# Designing a nanobody against a Sulfolobaceae kinase

The target is a Mn2+-dependent serine/threonine protein kinase from Sulfolobaceae, possibly just one domain of it.

Target sequence: MLKDKFFKPVRLYRDPHVAVEIVAELAASRLGSLAGFPVIEVELADLDGRKGIIMEYLPEKATKHSINISEIMEALAFEEVILNVDLKEEHVLAKNGKAYIIDHGHSFNAWKPLYFIQEIVSKRVTRFNLWSDKESFLRGVEKINSIDEKEVRKVVGEAVNDVVSFEVCKLFDDKLAKETIEISSRIFSFRKSILLSLF

Starting nanobody (numbered sequentially, like the target): QVQLQESGGGLVQAGGSLRLSCAASAALTDIDDVGWYRQAPGKERAAAAAADPDGYTDAADSVKGRFTISRDNAKNTVYLQMNSLKPEDTAVYYCAALIGGGWGLLYWGQGTQVTVSS

Backbone model:
């Protein structure tokens, strides 16, 4: 029963990155929540055999007048550290004036071959700036500094295990699962080390 | 609010074919995922076939090779071509559509009965 929930089904394309995308969504949601950023909570769901992820329905487009705008502005640091190449203004939605960032399916290594990651990993990648400013970005960096590499690896590892246990994609084997944990953790650690330069 | 209307169900002999249609009240270009689900007597509803916005499709193992989902954006219609029908395919068939550009709300039709006689 999915009344008043958004659903994003696993893509039908026969590529293991349909699973890596779901790992990125779960990891971004869980890391963002852990660090106190206003990212939407998502969960795995099976809708009568159609697998995907669900989140709360957010009926409104967010604006810079949202109740929690300061947290949204801080979150630019988070979106940069997770290498979210597809952050857009329409990905900031709201309910009762409180804003949340959605759609992290192109964060971390999702849909990015290694040569492309190597090309962009030292650069600012977000397309939308979350109405942020330098002071807000620096507060976001402080929140990220509280998360160590072991915690990131743990959260990503749990997301990978959940996706494997849910049988999201047969092509997402143990080798790719281990690679996803390693690459995602390295992306986060490296980008954290240069984060002050990405505003 | 999106409305979905199934048609094309009926009684068919085993080995026969039917084509189900699902007319949508919104443009299919605004629909991310479409699917056909079925509920046999005494069973829970289960996915039969799905198509994503990129045109990729999948079908349940029990109907793979026999059922083909397609969409006609010009007619705002989703189809399920059912070939080599078996008595176990007897069910109410529901069209479902996900509306919302990646993350979406799920809408259901009322269902159409398919009965396969031996």
């Amino acid at each position: 029963m999915l009344k008043d929930k958004f659903f994003k089904p696993v893509r039908l394309y026969r590529d293991p990155h349909v699973a890596v995308e779901i790992v990125a969504e779960l990891a971004a949601s869980r890391l963002g929540s852990l660090a106190g950023f206003p990212v939407i909570e998502v969960e795995l769901a099976d809708l009568d055999g159609r697998k995907g992820i669900i989140m709360e329905y957010l009926p409104e487009k967010a604006t810079k007048h949202s109740i929690n705008i300061s947290e949204i502005m801080e979150a630019l640091a988070f979106e940069e550290v997770i290498l979210n190449v597809d952050l857009k203004e329409e990905h900031v939605l709201a309910k009762n004036g409180k804003a949340y960032i959605i759609d992290h399916g192109h964060s971390f290594n999702a849909w990015k071959p290694l040569y492309f990651i190597q090309e962009i990993v030292s650069k600012r990648v977000t397309r939308f700036n979350l109405w942020s400013d330098k002071e807000s970005f620096l507060r976001g960096v402080e929140k990220i500094n509280s998360i160590d590499e072991k915690e990131v690896r743990k959260v990503v590892g749990e997301a990978v295990n959940d996706v494997v246990s849910f049988e999201v994609c047969k092509l997402f084997d143990d080798k790719l699962a281990k690679e996803t944990i390693e690459i995602s953790s390295r992306i986060f650690s490296f980008r954290k080390s240069i984060l002050l330069s990405l505003f | 609010q999106v409305q979905l209307q199934e048609s094309g169900g009926g009684l068919v002999q085993a080995g026969g074919s039917l084509r189900l249609s699902c007319a949508a009240s919104a443009a299919l270009t605004d629909i991310d995922d479409v699917g056909w689900y079925r509920q046999a007597p005494g069973k829970e509803r289960a996915a039969a076939a799905a198509a994503d916005p990129d045109g990729y499709t999948d079908a349940a193992d029990s109907v793979k090779g026999r059922f083909t989902i397609s969409r006609d954006n010009a007619k705002n219609t989703v189809y399920l071509q059912m070939n080599s029908l078996k008595p176990e395919d007897t069910a109410v068939y529901y069209c479902a559509a996900l509306i919302g550009g990646g993350w979406g709300l799920l809408y259901w039709g009322q269902g159409t009965q398919v009965t396969v006689s031996s």

All structures and binding effects here come from calculation, not experiment.

## Step 1

Q: Binder Asp33 (CDR1) touches target Pro9 and forms a salt bridge with Arg50. In CDR2, Ala51 grazes target Leu12, while Asp52 packs against it and hydrogen-bonds to its backbone. What does p.Asp33Gln + p.Ala51Leu + p.Asp52Tyr do?

A: It is predicted to impair binding severely, and no reliable pose emerges. Lost charge or added bulk could be responsible. The starting design remains the current lead.

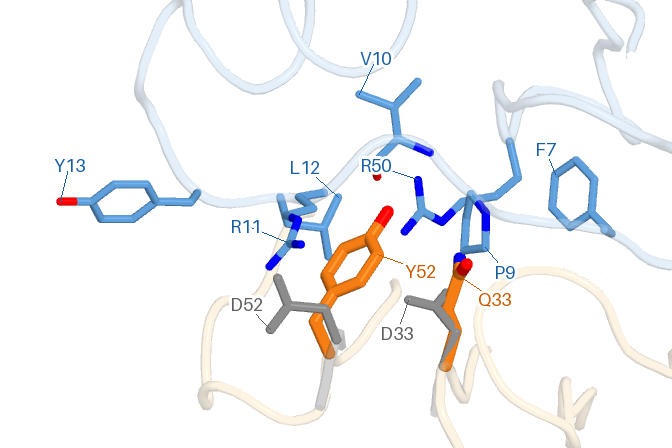
Swaps p.Asp52Tyr + p.Asp33Gln laid onto the earlier pose near target Pro9, Leu12 and Arg50, with old side chains gray, new ones orange and target residues blue. In every panel, a dashed line is a polar contact in that particular model; the description keeps to bonds found in a majority of the models.

## Step 2

Q: In CDR3, Leu105 rests on target Phe6 and Tyr57, and Leu106 brushes target Leu47. How does p.Leu105Ile + p.Leu106Asp fare?

A: The calculation strongly disfavors it and cannot place the binder confidently. A carboxylate beside the target's leucine may be costly, though neither swap is tested alone.

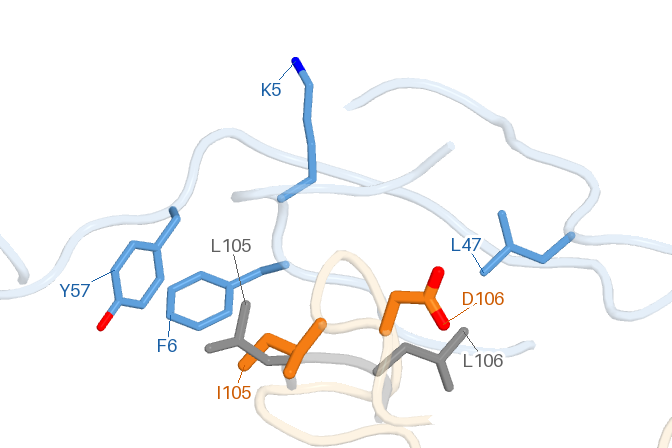
Swaps p.Leu105Ile + p.Leu106Asp overlaid on the earlier pose, near target Phe6, Leu47 and Tyr57.

## Step 3

Q: In CDR3, Gly102 lightly touches target Phe7, Lys8 and Pro9. Trp103 nestles among target Phe6, Phe7, Lys8, Val42, Ile53, Ile54, Met55 and Asp103. What follows from p.Gly102Glu + p.Trp103Val?

A: Predicted affinity is far lower, with no dependable pose. Valine probably cannot fill the tryptophan's largely hydrophobic pocket, and glutamate may add to the damage.

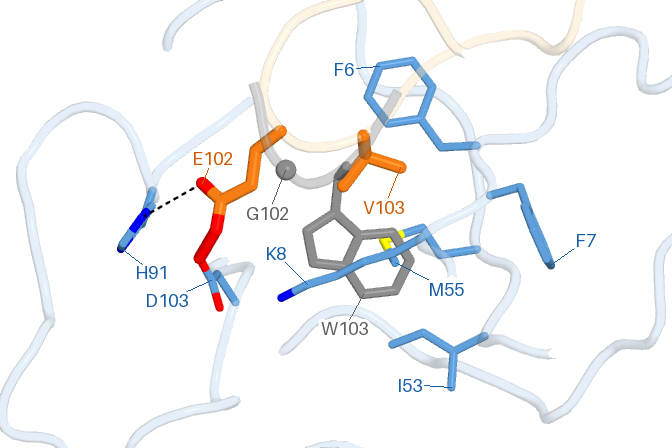
Swaps p.Gly102Glu + p.Trp103Val near target Phe7, Ile53 and Met55.

## Step 4

Q: Binder Asp52 contacts target Leu12, Leu98 (CDR3) lies on target Phe7 and Pro9, and Trp103 occupies its pocket. What about p.Asp52Phe + p.Leu98Ile + p.Trp103Glu?

A: The modelled interface deteriorates sharply, leaving the pose uncertain. Charge in the pocket is a likely cause, but the three swaps cannot be judged separately here.

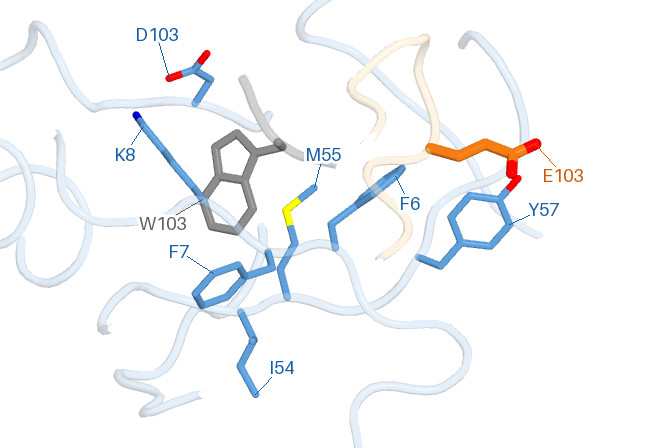
Swap p.Trp103Glu overlaid on the earlier pose, near target Phe6, Phe7 and Met55.

## Step 5

Q: Binder Leu28 (CDR1) has no stable target contact, while Leu105 lies against target Phe6 and Tyr57. Does p.Leu28Ile + p.Leu105Arg matter?

A: The pair is predicted to be harmless but no real gain, so the current lead stands. Ile28 stays out of contact. Arg105 retains both aromatic partners, plausibly through its long aliphatic stem, and hydrogen-bonds to the backbone of target Lys3.

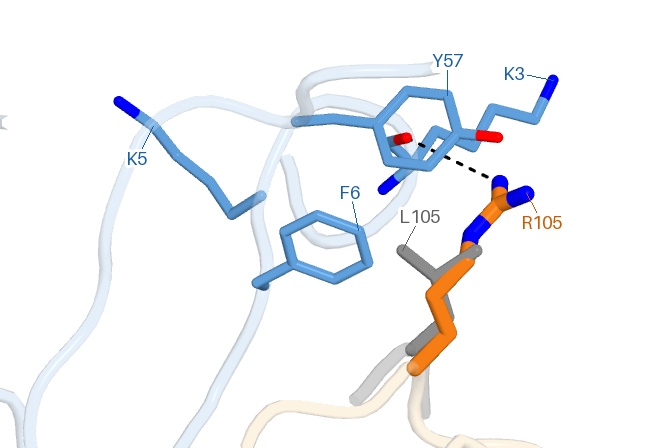
Swap p.Leu105Arg with target Lys3, Phe6 and Tyr57.

## Step 6

Q: Binder Asp32 (CDR1) makes no lasting contact, and Ala50 (CDR2) touches target Arg50. What does p.Asp32Leu + p.Ala50Phe bring?

A: The modelled interface improves, and this becomes the current lead. Leu32 reaches target Pro9, Phe50 spans target Leu12 and Arg50, and binder Leu106 settles against target Leu47. The added nonpolar contact probably helps.

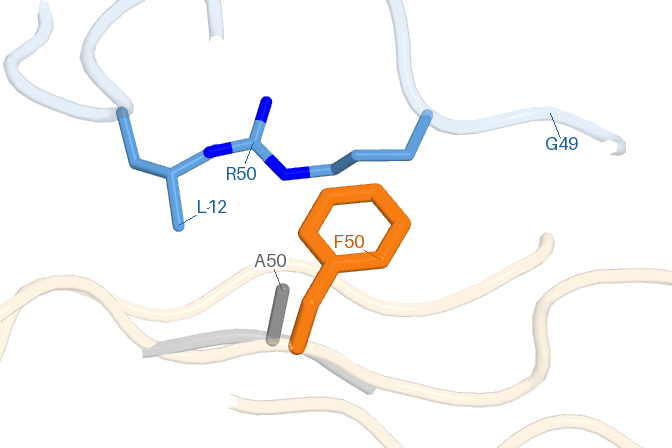
Swap p.Ala50Phe with target Leu12, Gly49 and Arg50.

## Step 7

Q: Binder Trp103 sits in the pocket lined by target Phe6, Phe7, Ile53 and Met55. What does p.Trp103Glu do alone?

A: It is predicted to be very harmful, and no trustworthy pose remains. Together with the valine variant, this suggests that the pocket needs a large, mostly nonpolar side chain.

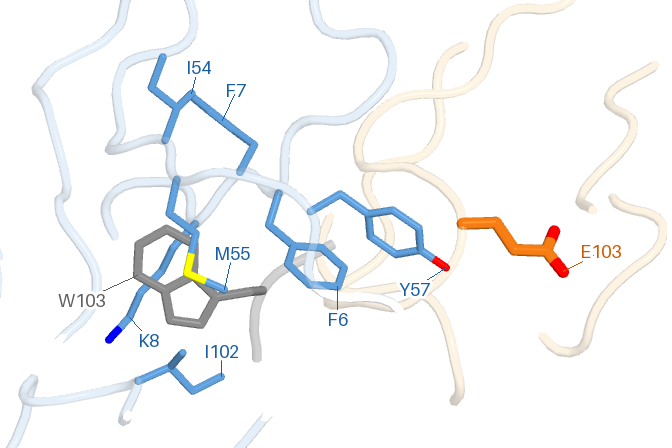
Swap p.Trp103Glu overlaid on the earlier pose, near target Phe6, Phe7 and Met55.

## Step 8

Q: Binder Phe50 lies against target Leu12 and Arg50. How is p.Phe50Trp received?

A: Predicted affinity is much lower. Trp50 keeps both partners, but the binder's framework Ala47 loses contact with target Gly49. The larger ring may nudge the neighboring surfaces apart.

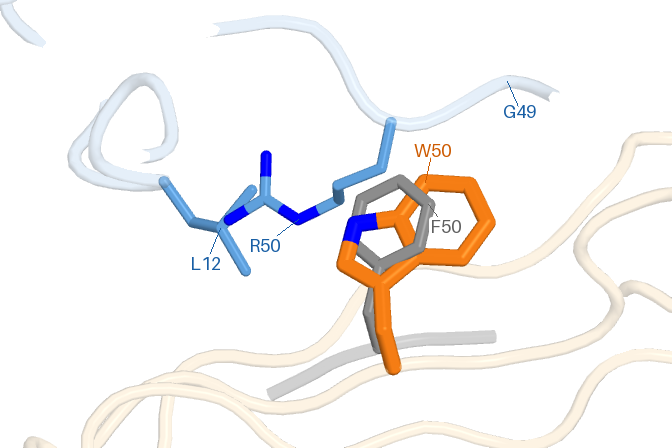
Swap p.Phe50Trp with target Leu12, Gly49 and Arg50.

## Step 9

Q: With the same two contacts at stake, what does p.Phe50Ala do?

A: It is predicted to impair binding. Binder Ala50 only skims target Leu12 and Arg50. Phenylalanine therefore contributes in its own right, apparently fitting a space that alanine underfills and tryptophan crowds.

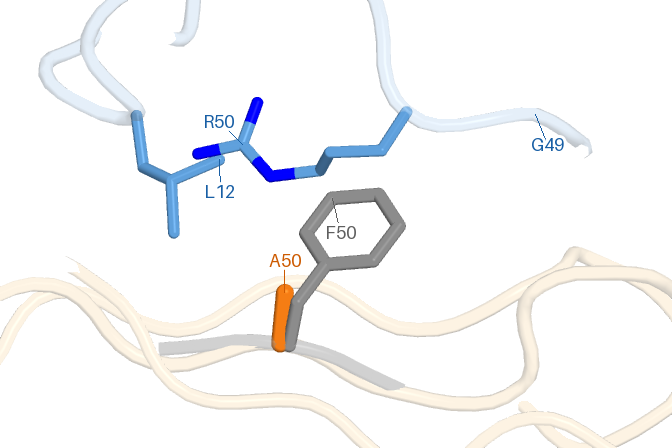
Swap p.Phe50Ala with target Leu12, Gly49 and Arg50.

## Step 10

Q: Binder Leu98 rests on target Phe7 and Pro9. What comes of p.Leu98Ile by itself?

A: The calculation favors it, and it joins the current lead. Ile98 has the same partners, so contacts do not explain the gain. Its branching closer to the backbone may simply fit better.

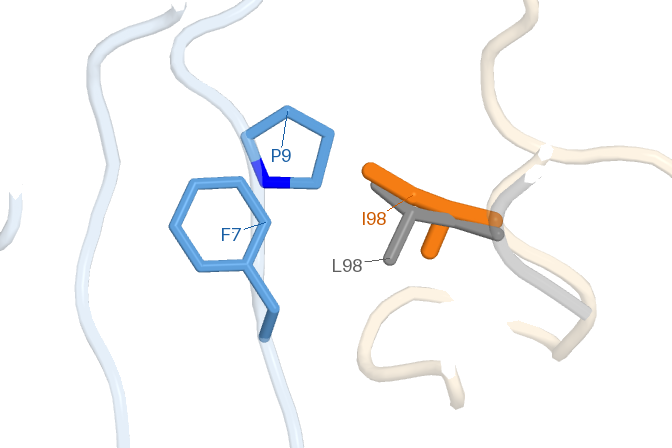
Swap p.Leu98Ile with target Phe7 and Pro9.

## Step 11

Q: Binder Leu32 now just brushes target Phe7, while Phe50 covers target Leu12 and Arg50. What happens with p.Leu32Asp + p.Phe50Ala?

A: Predicted affinity is lower. Asp32 has no stable partner, and Ala50 keeps only target Arg50. Losing the ring could account for this, as in step 9, so the value of Leu32 stays unclear.

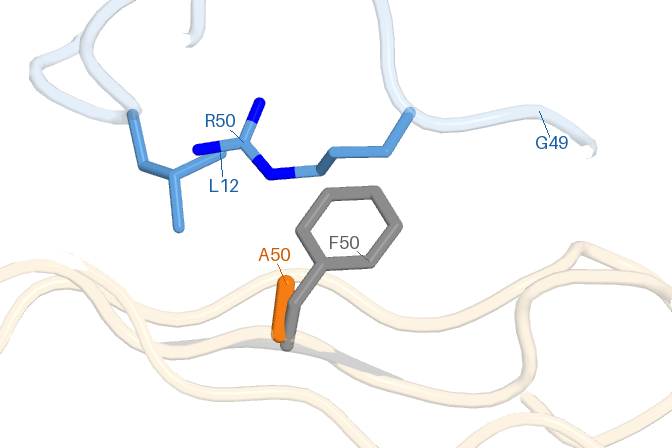
Swap p.Phe50Ala with target Leu12, Gly49 and Arg50.

## Step 12

Q: Binder Leu32 grazes target Phe7, Phe50 and Asp52 both touch target Leu12, and Phe50 also meets target Arg50. How does p.Leu32Pro + p.Phe50Leu + p.Asp52Tyr fare?

A: It is heavily disfavored by the calculation, which yields no convincing pose. Proline might distort CDR1, or tyrosine might crowd the target's Leu12 loop.

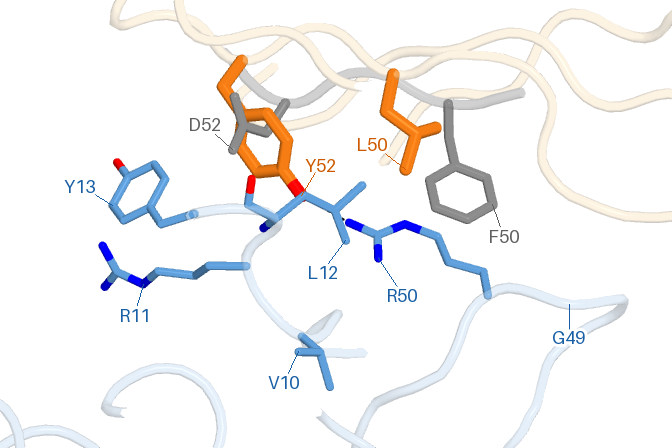
Swaps p.Asp52Tyr + p.Phe50Leu near target Leu12, Tyr13 and Arg50.

## Step 13

Q: Binder Asp33 touches target Pro9 and pairs with the charge of target Arg50. What is the effect of p.Asp33Ile?

A: The modelled interface deteriorates greatly. Ile33 packs against both residues but cannot form the salt bridge. The binder's framework Tyr37 also leaves target Arg50 and hydrogen-bonds to the backbone of target Leu47. Nonpolar contact seems a poor substitute for the charge pair.

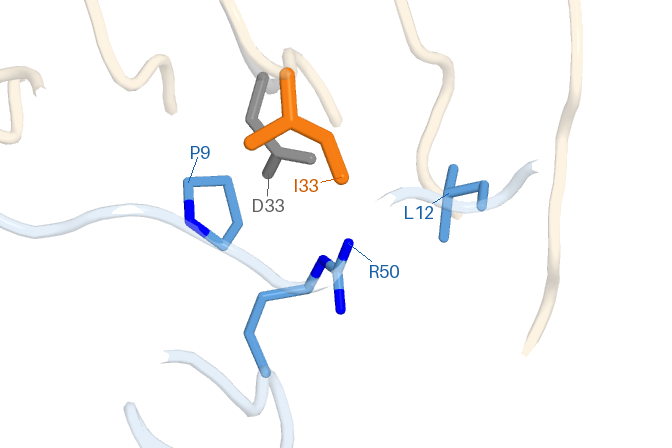
Swap p.Asp33Ile with target Pro9, Leu12 and Arg50.

## Step 14

Q: Binder Asp52 touches target Leu12, and Gly104 (CDR3) shares a backbone hydrogen bond with target Phe7. What about p.Asp52Phe + p.Gly104Asp?

A: The pair is predicted to be highly harmful, and the binder finds no clear pose. A side chain at 104 may obstruct the backbone pairing. However, every variant with a ring at 52 has also fared badly, always alongside other swaps.

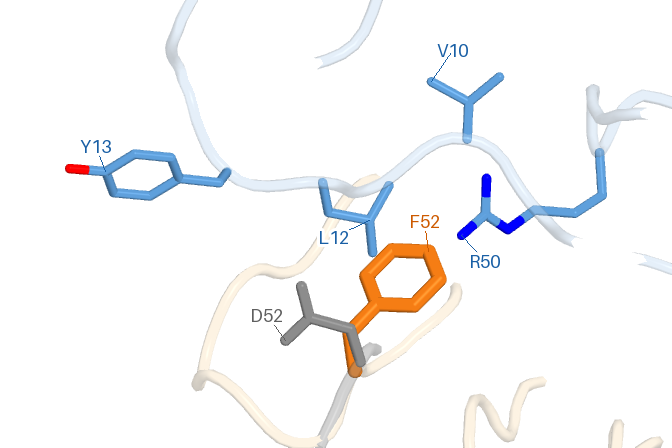
Swap p.Asp52Phe overlaid on the earlier pose, near target Leu12 and Tyr13.

## Step 15

Q: Binder Phe50 spans target Leu12 and Arg50, and Gly102 skims target Lys8. What does p.Phe50Gly + p.Gly102Ala do?

A: Predicted affinity is far lower, with no credible pose. Removing the ring probably leaves a gap, while the role of Ala102 is unresolved.

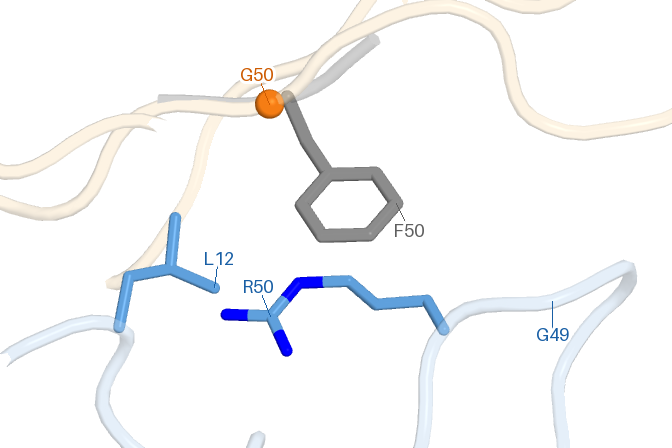
Swap p.Phe50Gly with target Leu12, Gly49 and Arg50.

## Step 16

Q: Binder Leu32 lightly touches target Phe7, and Tyr56 (CDR2) lies on target Leu12 and Tyr13. Does p.Leu32Ile + p.Tyr56Trp shift anything?

A: Predicted affinity is about the same, and the current lead stays. Ile32 brushes target Phe7 and Pro9, and Trp56 keeps the tyrosine's partners. Both sites seem to tolerate similar chemistry.

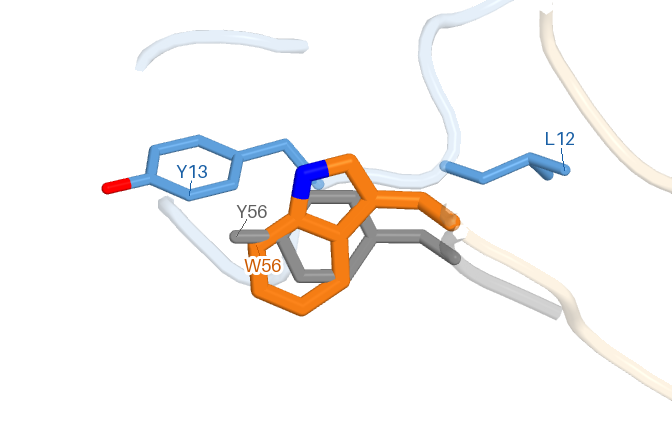
Swap p.Tyr56Trp with target Leu12 and Tyr13.

## Step 17

Q: Binder Asp33 contacts target Pro9 and bridges to target Arg50, Ala51 grazes target Leu12, and Gly102 grazes target Lys8. What results from p.Asp33Glu + p.Ala51Val + p.Gly102Ser?

A: The trio is predicted to improve binding and enters the current lead. Glu33 preserves the packing and salt bridge, Val51 still hardly touches target Leu12, and Ser102 hydrogen-bonds to target Asp103. That new bond or glutamate's longer reach may help, but no swap can take sole credit.

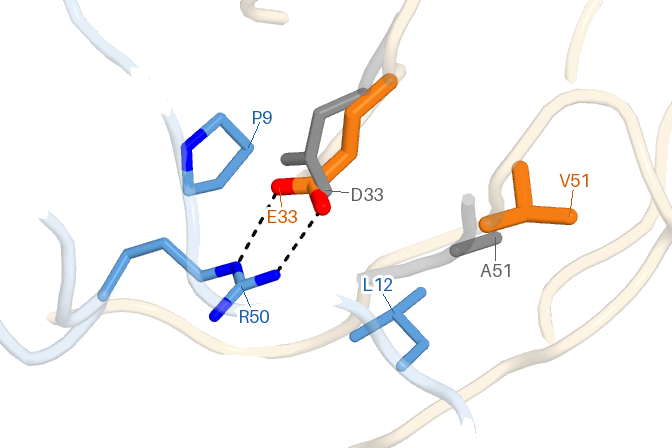
Swaps p.Asp33Glu + p.Ala51Val with target Pro9, Leu12 and Arg50.

## Step 18

Q: Binder Phe50 covers target Leu12 and Arg50, and Asp52 touches target Leu12. How does p.Phe50Leu + p.Asp52Glu fare?

A: The calculation disfavors it, so it is not kept. Leu50 retains both partners. Glu52 packs on target Arg11 and Leu12, adding a salt bridge to the former and a hydrogen bond to the latter's backbone. Binder Glu33 and Trp108 gain packing on target Arg50 and Asp48, respectively.

However, binder Tyr37 loses target Arg50, and binder Ala47 loses both its backbone bond to target Asp48 and its contact with Gly49. These framework losses may outweigh the gains.

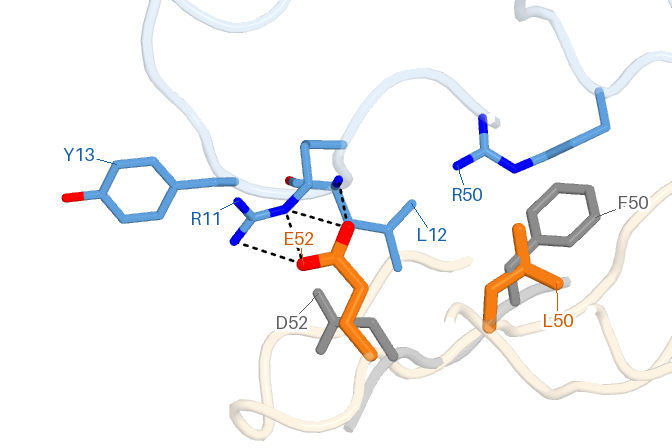
Swaps p.Asp52Glu + p.Phe50Leu with target Arg11, Leu12 and Arg50.

## What this target wants

The best design comes from step 17 and carries p.Asp32Leu + p.Asp33Glu + p.Ala50Phe + p.Ala51Val + p.Leu98Ile + p.Gly102Ser. Its interface is confidently modelled, and its predicted affinity is far higher than at the start.

Final sequence: QVQLQESGGGLVQAGGSLRLSCAASAALTDILEVGWYRQAPGKERAAAAFVDPDGYTDAADSVKGRFTISRDNAKNTVYLQMNSLKPEDTAVYYCAAIIGGSWGLLYWGQGTQVTVSS

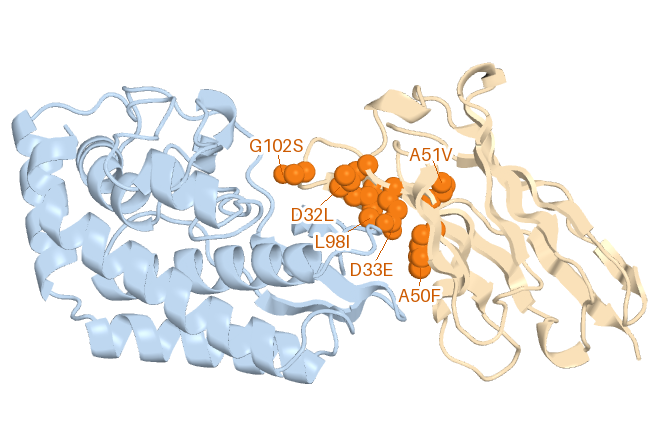
The whole final complex, with the target pale blue, the binder pale orange and side chains that differ from the start as orange spheres.

The predictions favor tryptophan at binder position 103 for the hydrophobic pocket, an acidic residue at 33 facing target Arg50, phenylalanine at 50 across target Leu12 and Arg50, and isoleucine at 98 on target Phe7 and Pro9. They also support keeping the backbone bond from Gly104 to target Phe7 and the framework contacts of Tyr37, Arg45 and Ala47 around target Asp48.

Binder positions 32, 56 and 105 appear more tolerant, accepting leucine or isoleucine, tyrosine or tryptophan, and leucine or arginine, respectively. Ser102 offers a hydrogen bond, though its benefit is not isolated.

The calculations argue against glutamate at 103, losing the charge at 33, and either shrinking or enlarging the ring at 50. Valine at 103, aromatics at 52 and aspartate at 104 or 106 are also suspect, on evidence from combined swaps only.